# Side-chain chemistry at a minibinder interface with a YCII-related domain

A protein surface that places small nonpolar side chains beside a cluster of glutamates poses a mixed chemical problem. A binder has to cover the nonpolar part closely enough to exclude water, while leaving the nearby carboxylates either solvated or paired with suitable partners. The largely helical site considered here, on a YCII-related domain-containing protein, had this character.

The target sequence, which may represent one domain of the protein, was: MYFLLFYDYIENVVDKRTPYREAHLALVNEYLEQGEIQLAGAFADPVDGAVLVFKTENKEHIEEFVRQDPYVQNGLVTKWRIREWRVVTGK

The starting design, a 94-residue minibinder, was: GPEKILKKTQKKLEKIEKELEKFEKEGASAEDLEKYIKELEGYYAIINRVIKSVQAAGFGTKRNQKLMIMALKVRMVIRRQLRKFREMLEELNR

Co-folded model of the target and the binder:
């Protein structure tokens, strides 16, 4: 199953994320290597949120990612939500 | 400390990687695969405890930031090796 994880960021996240960014990317890369994350990116102009595309059988794995994310743990993410995504093309 | 645990674990994973490469080319017994899966499951438990400890200490120092990066990279390797050994064992059992 595919899911979208949406993040909403604090103001000026680009400046504030610097201490956490490398650890955040290491976590994302771990999930990419496992095939759990398929694609991840921040919105541009402004950088006020992100979308991470998950492929998993269990939504709980996405919640576990969120709990581990240095961005979440350090208050850079003001809201997050998960939506199931019916993929039509691009698999 | 956690730096030593991580470096020791990394060295063991490098040796396991060479065994994995050998098994991919030459094949392996189920017994050998099960041995490495159990060893890697042990490392996975250790690395998760290290990650939790570093998380509890927080990102207040560059040392803890670097420890978290290193620990997450080590966990990625453990999970990749586990996936590959488990795939080979499943193939033998078909």
């Amino acid at each position: 199953m595919y899911f979208l994880l949406f993040y909403d960021y604090i103001e000026n996240v680009v400046d504030k994320r610097t201490p956490y960014r490398e650890a955040h990317l290491a976590l994302v890369n771990e999930y990419l290597e496992q095939g759990e994350i398929q694609l991840a990116g921040a919105f541009a102009d402004p950088v006020d949120g992100a979308v991470l595309v998950f492929k998993t059988e269990n939504k709980e794995h996405i919640e576990e990612f969120v709990r581990q994310d240095p961005y979440v743990q350090n208050g850079l993410v003001t809201k997050w939500r998960i939506r199931e995504w019916r993929v039509v093309t691009g698999k | 400390g956690p730096e030593k645990i991580l470096k020791k674990t990394q060295k063991k994973l490098e040796k396991i990687e060479k065994e994995l490469e050998k098994f991919e080319k030459e094949g392996a017994s189920a017994e050998d695969l099960e041995k490495y899966i159990k060893e890697l499951e042990g490392y996975y438990a250790i690395i998760n405890r290290v990650i939790k400890s570093v998380q509890a200490a927080g990102f207040g120092t560059k040392r803890n930031q670097k420890l978290m990066i290193m620990a997450l990279k080590v966990r990625m390797v453990i999970r990749r090796q586990l996936r590959k050994f488990r795939e080979m064992l499943e193939e033998l059992n078909r």

All structures and all changes in binding were computed, and none was checked by experiment. Each variant was made from, and compared with, the best design up to that point, called the reference.

## The nonpolar patch and its rim

In the starting model, binder helix 3 ran across the site, from a mostly nonpolar patch around target A23 to the acidic target residues E30, E33 and E36. Helix 2 and the loop following it supplied further contacts near the patch.

The substitution L72E, in helix 3, gave a far lower predicted affinity than the starting design. Binder L72 had rested against target A23, A26 and L27, whereas the glutamate variant could not be placed on the target with confidence. These target side chains offer no hydrogen bonds to a carboxylate, so the likely cost was stripping water from a charge without compensation, perhaps compounded by repulsion from target E30. Leucine was retained.

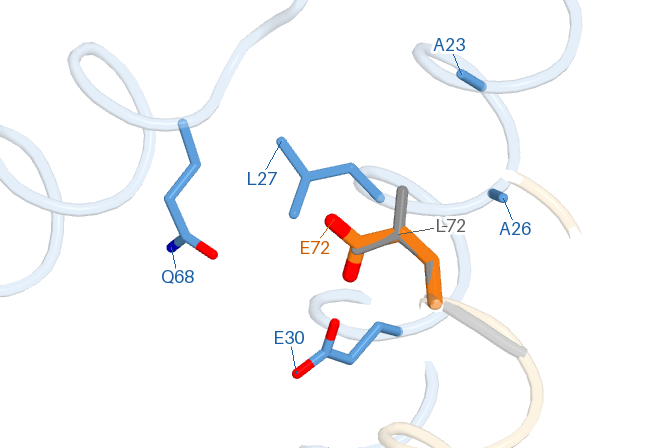
L72E is overlaid on the reference pose near target A23, A26, L27 and E30, with the old side chain in gray, the new one in orange and target residues in blue. These views use one predicted model apiece and draw its polar contacts as dashes; the description keeps to bonds found in a majority of the models.

Combining Q55N in helix 2 with Q65R in helix 3 left predicted affinity essentially unchanged. Binder Q55 had lain against target Q73, which the shorter asparagine only grazed. At binder position 65, arginine met target P19 as glutamine had. Both rim positions appeared to tolerate these polar replacements, although opposing effects could have cancelled. Neither substitution was kept.

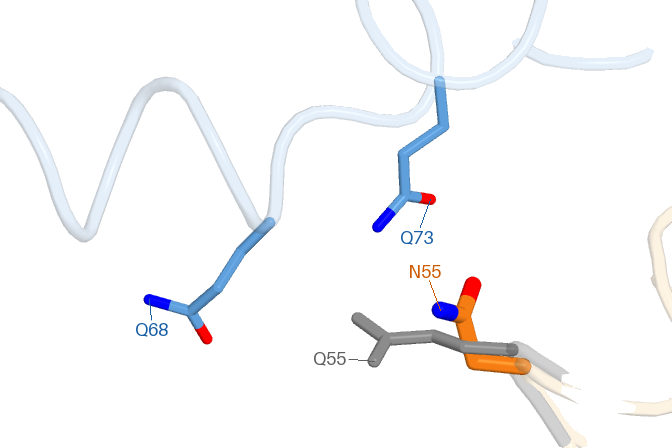
Binder substitution Q55N is shown beside target Q68 and Q73.

The variant carrying F59L in the loop and L72A in helix 3 came out far behind in the prediction. Binder F59 had covered target Y20, A23 and P70, next to the surface occupied by binder L72, and no reliable binding arrangement emerged once both were replaced. Both new residues were still nonpolar but smaller, which suggested that the patch had to be filled as well as matched in polarity. The loss could not be divided between the positions, and the reference stayed the same.

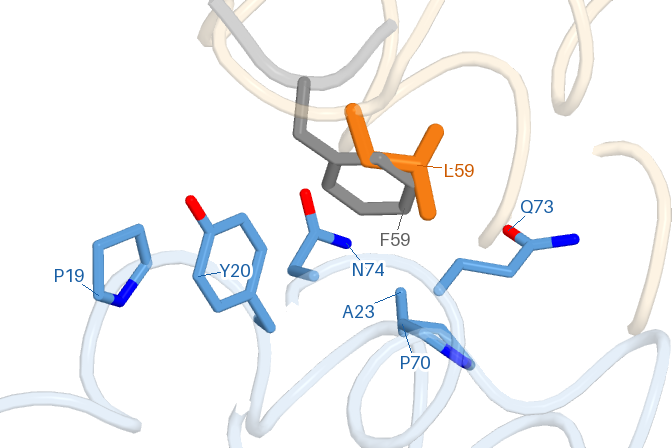
Binder substitution F59L is shown with target Y20, A23, P70 and their neighbours.

With F59V and I69K together, the binder was predicted to bind far more weakly. In the reference, I69 of helix 3 had contacted target E22 and A23; the variant yielded no trustworthy complex. Valine lacks the reach and broad face that phenylalanine had presented to target Y20 and P70. Lysine might in principle pair with target E22, but it would also bring a charge close to the methyl group of target A23. Either substitution could have been responsible, and both were discarded.

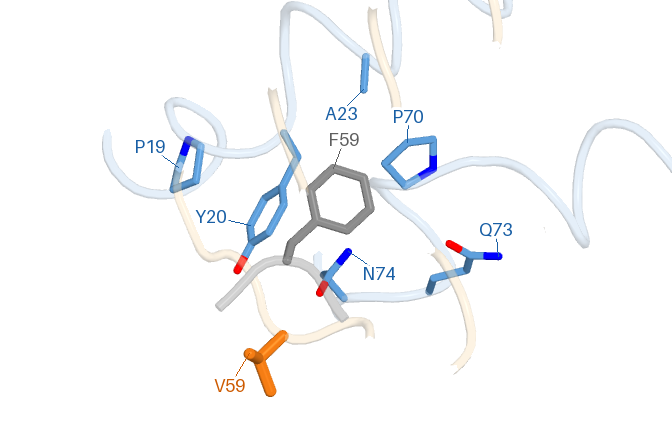
F59V is overlaid on the reference pose among target P19, Y20, A23 and P70.

## Helix 3 along the target glutamates

Predicted affinity was higher with R83K, toward the C-terminal end of helix 3. Binder R83 had formed a salt bridge with target E33, while the lysine made only glancing contact with target E33 and Q34. Binder R80, about one helical turn away, gained a salt bridge with that same glutamate. The target charge thus kept a partner, and one interpretation is that R80, which already lay against it, was better placed for the role. This variant became the reference.

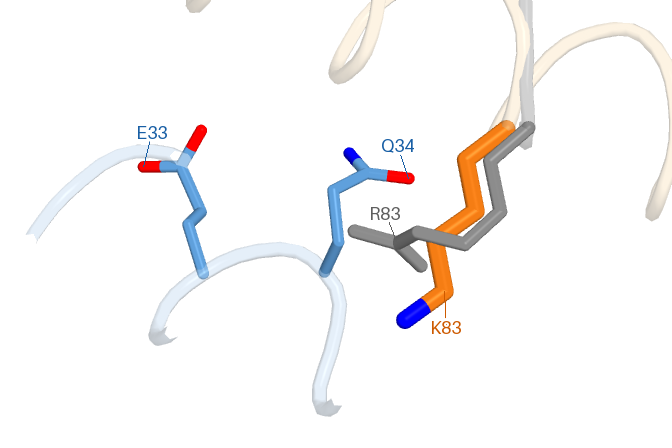
Binder substitution R83K is shown next to target E33 and Q34.

The same exchange nearer the middle of helix 3, R75K, put the design far behind in the prediction. Binder R75 had lain along target E30, formed a salt bridge with it and donated a hydrogen bond to target Q68. With lysine, the position of the binder became uncertain. Since the positive charge was conserved, the result pointed to the length and geometry of arginine, whose flat guanidinium group can engage separate acceptors at once. R75 stayed in place.

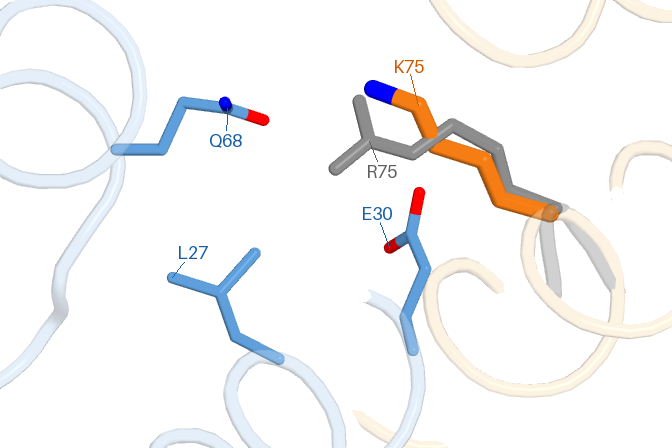
R75K is overlaid on the reference pose with target L27, E30 and Q68.

K73M and R75I, both in helix 3, together lowered predicted affinity sharply. Binder K73 had only brushed target E22, so the more obvious loss was the link from binder R75 to target E30 and Q68, which an isoleucine side chain cannot reproduce. No dependable model of the complex was obtained, and a contribution from K73M could not be excluded. The pair was not carried forward.

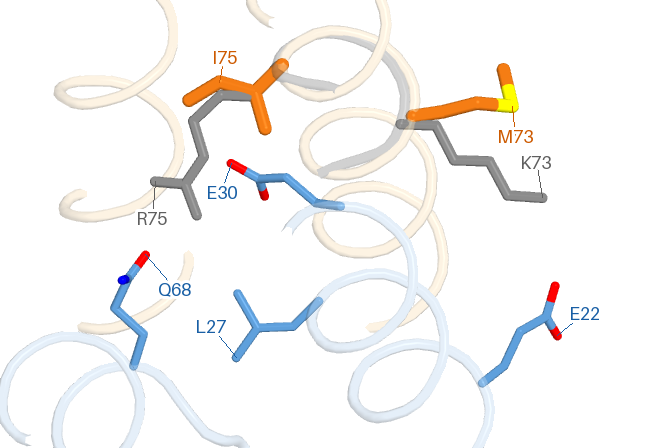
R75I and K73M are overlaid on the reference pose near target E22, L27, E30 and Q68.

A variant combining F59T in the loop with M76E in helix 3 was predicted to bind much more weakly. Binder M76 had stretched across target N29, E30 and E33, where a glutamate would be expected to meet like charges. Threonine, being small and partly polar, was also an unlikely substitute for the ring that had covered target Y20, A23 and P70. Both explanations remained inferences, because the substitutions came together and the variant had no well-defined placement. The reference was unchanged.

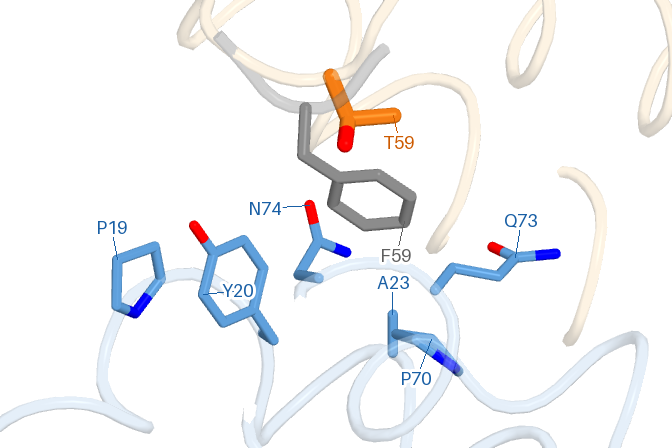
F59T is overlaid on the reference pose beside target Y20, A23, P70 and N74.

On its own, R75M gave a far lower predicted affinity, and it too was dropped. Methionine preserves much of the long, flexible stem of arginine, but it could not supply the salt bridge to target E30 or donate the hydrogen bond to target Q68, and no credible complex resulted. Read alongside R75K, this suggested that neither charge alone nor a long nonpolar chain was sufficient at this position.

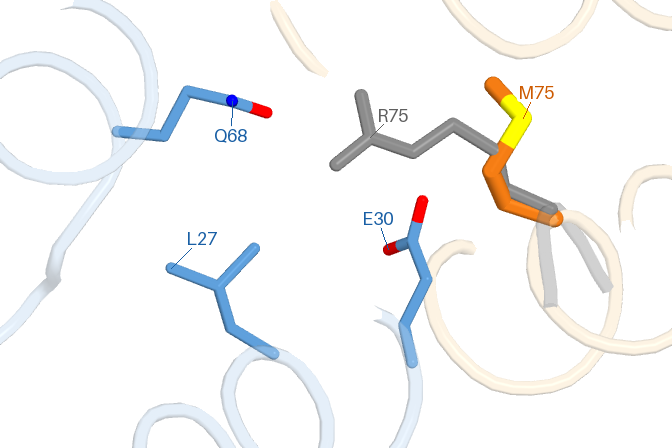
R75M is overlaid on the reference pose, with target L27, E30 and Q68 drawn.

## The centre of the site and its flanks

The pair Q55L and L72F came out ahead in the prediction. Binder F72 kept the contacts that leucine had made with target A23, A26 and L27 and also reached target P70. On helix 2, L55 lay against target Q68 as well as Q73, while binder F59 lost its contact with target A23. Broader nonpolar coverage plausibly explained the gain, although neither substitution was tested alone. Both joined R83K in the new reference.

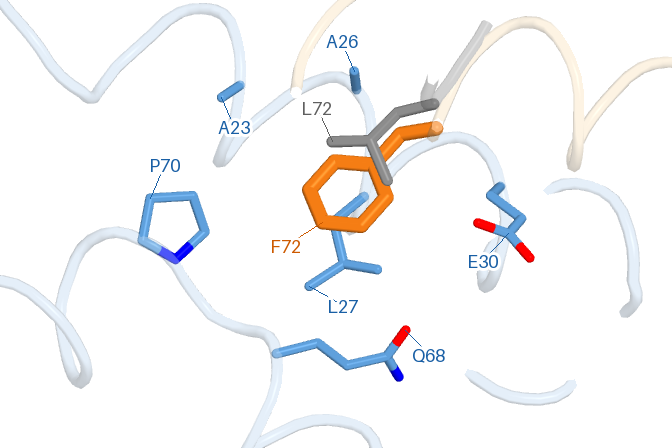
Binder substitution L72F is shown with target A23, A26, L27 and P70.

Introduced alone into this reference, Q65R made no appreciable difference to predicted affinity. The arginine maintained contact with target P19 and extended to target Y20, but formed no salt bridge. An added contact at the rim may repay little more than the cost of restraining a flexible side chain. Glutamine was retained.

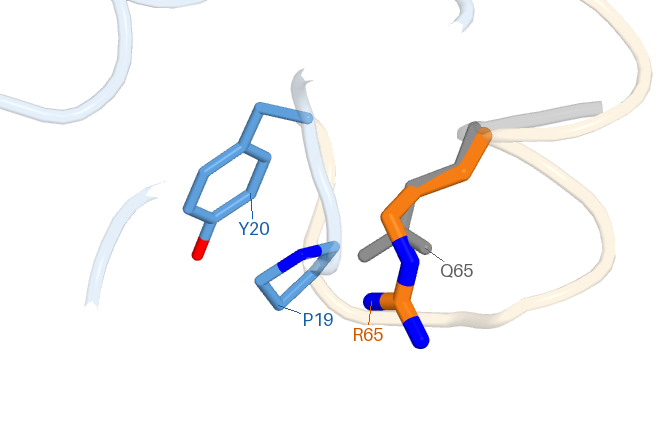
Binder substitution Q65R is shown beside target P19 and Y20.

Predicted affinity was much lower when Q65M was combined with R80L. Binder M65 contacted target Y20 and P70 in place of P19, and binder F59 lost its contact with target Y20, as though the methionine had intruded on its space. Farther along helix 3, L80 scarcely reached target E33 and Q34, and the salt bridge made by R80 was gone. With lysine already at binder position 83, target E33 may have been left without a close charged partner. Either flank could have accounted for the loss, and neither substitution was kept.

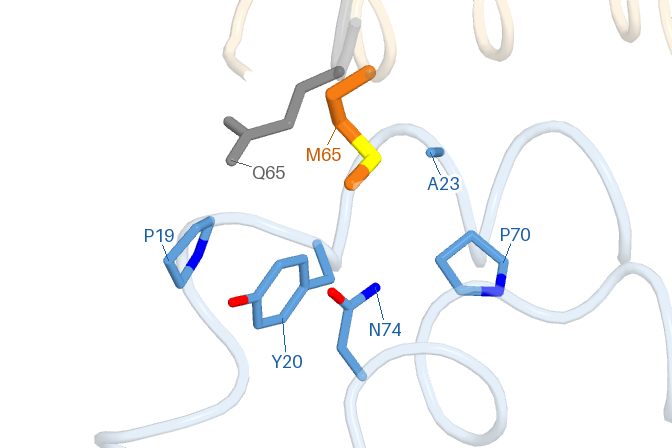
Binder substitution Q65M is shown among target P19, Y20, A23 and P70.

I69K together with R79H fell far behind the reference in the prediction. Binder R79 had rested on target E30 and Q34, formed salt bridges with target E30 and E36, and made a backbone hydrogen bond with target Q34. Histidine is shorter and mostly uncharged at neutral pH, so it was unlikely to sustain that network. The variant could not be positioned reliably, however, and I69K had also been present in an earlier variant with a large predicted loss, so the cause remained unresolved. The reference was retained.

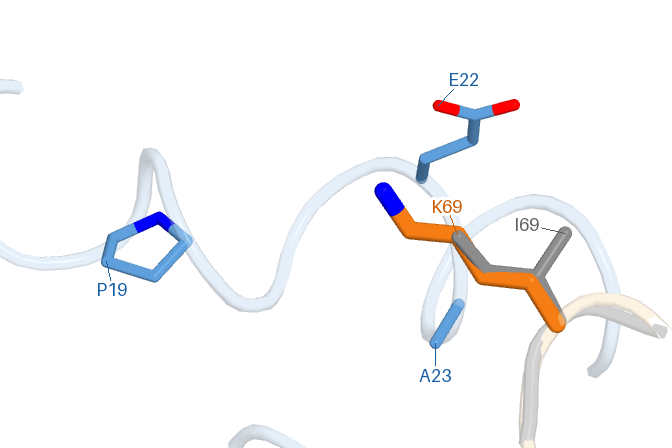
I69K is overlaid on the reference pose near target P19, E22 and A23.

The variant with Q65Y and R79W was predicted to bind far more weakly and was set aside. Binder W79 lay against target E33 and Q34, but the salt bridges and backbone hydrogen bond of the arginine were absent. Binder Y65 met target Y20 instead of P19. The disturbance also spread: binder F72 lost contact with target A23 and P70, and binder R80 no longer packed against target E33. The bulky rings may have shifted the helix in addition to removing charge pairing, although their separate effects were unknown.

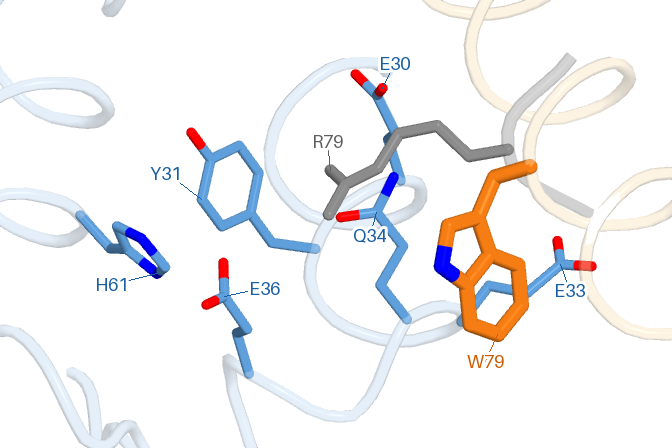
Binder substitution R79W is shown with target E30, E33, Q34 and E36.

F72H combined with R75Q resulted in a far lower predicted affinity. Histidine put a smaller, more polar ring where phenylalanine had covered target A23, A26, L27 and P70. Glutamine can form hydrogen bonds, but it lacks the reach of arginine and the charge that had paired with target E30. No convincing bound arrangement was found, in keeping with the earlier results for L72E and for the other replacements of R75. Both substitutions were rejected.

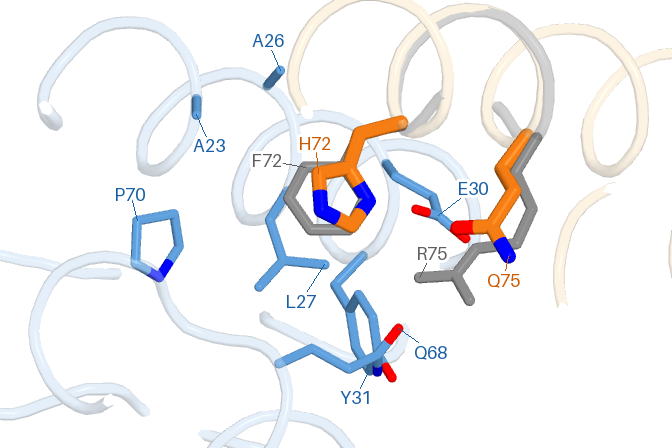
F72H and R75Q are overlaid on the reference pose with target A23, A26, L27, E30, Q68 and P70.

With the adjacent helix 3 substitutions M68A and I69A, the binder was predicted to bind more tightly. Binder M68 had pressed against target A23, which A68 only skimmed, whereas A69 preserved the contacts of isoleucine with target E22 and A23. Binder F59 regained target A23 while giving up a contact with target N74, and binder K73 came to rest on target A26. Alanine favours helix formation, and the reduced bulk may have let neighbouring residues settle closer to the target. Neither substitution could be credited alone, and both were kept.

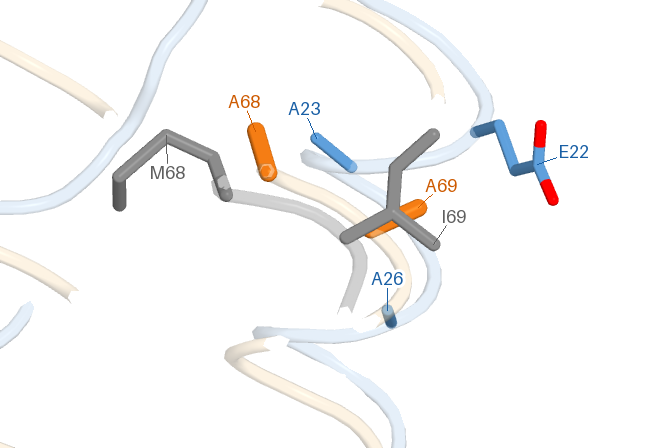
Binder substitutions I69A and M68A are shown opposite target E22, A23 and A26.

## The interface as a whole

The best design carried Q55L, M68A, I69A, L72F and R83K. Its predicted affinity was far higher than that of the starting design, and its interface was modelled with confidence. In that model, binder K66 and K73 also formed salt bridges with target E22.

The final sequence was: GPEKILKKTQKKLEKIEKELEKFEKEGASAEDLEKYIKELEGYYAIINRVIKSVLAAGFGTKRNQKLAAMAFKVRMVIRRQLKKFREMLEELNR

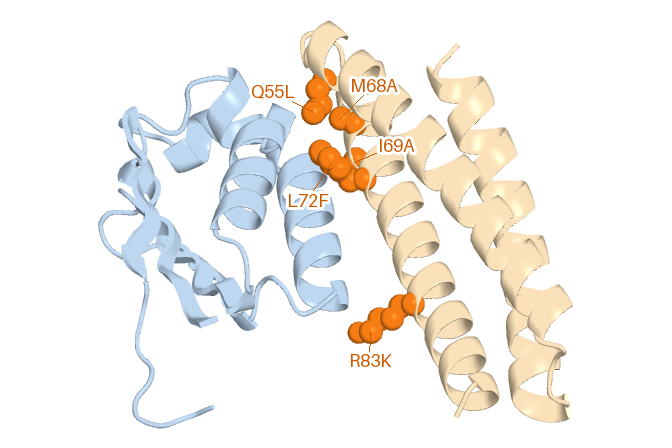
The whole final complex is shown with the target in pale blue, the binder in pale orange and the side chains that differ from the start as orange spheres.

Over the nonpolar patch, the predictions favoured large hydrophobic side chains at binder positions 59 and 72, with phenylalanine at both in the best design. These were accompanied by leucine at 55 and by small residues at 68 and 69, opposite target A23. The evidence for these choices came largely from paired substitutions. Position 65 accepted either glutamine or arginine.

Along the acidic stretch, the clearest preference was for arginine at binder position 75, linking target E30 and Q68; even lysine did not substitute. The favoured designs also kept an uncharged methionine at 76, arginine at 79 for target E30 and E36, and arginine at 80 for target E33, with lysine preferred to arginine at 83. The predictions argued directly against a carboxylate at 72 and against replacing R75. Less directly, they disfavoured smaller residues at 59, lysine at 69, an acid at 76 and removal of the positive charge at 79 or 80.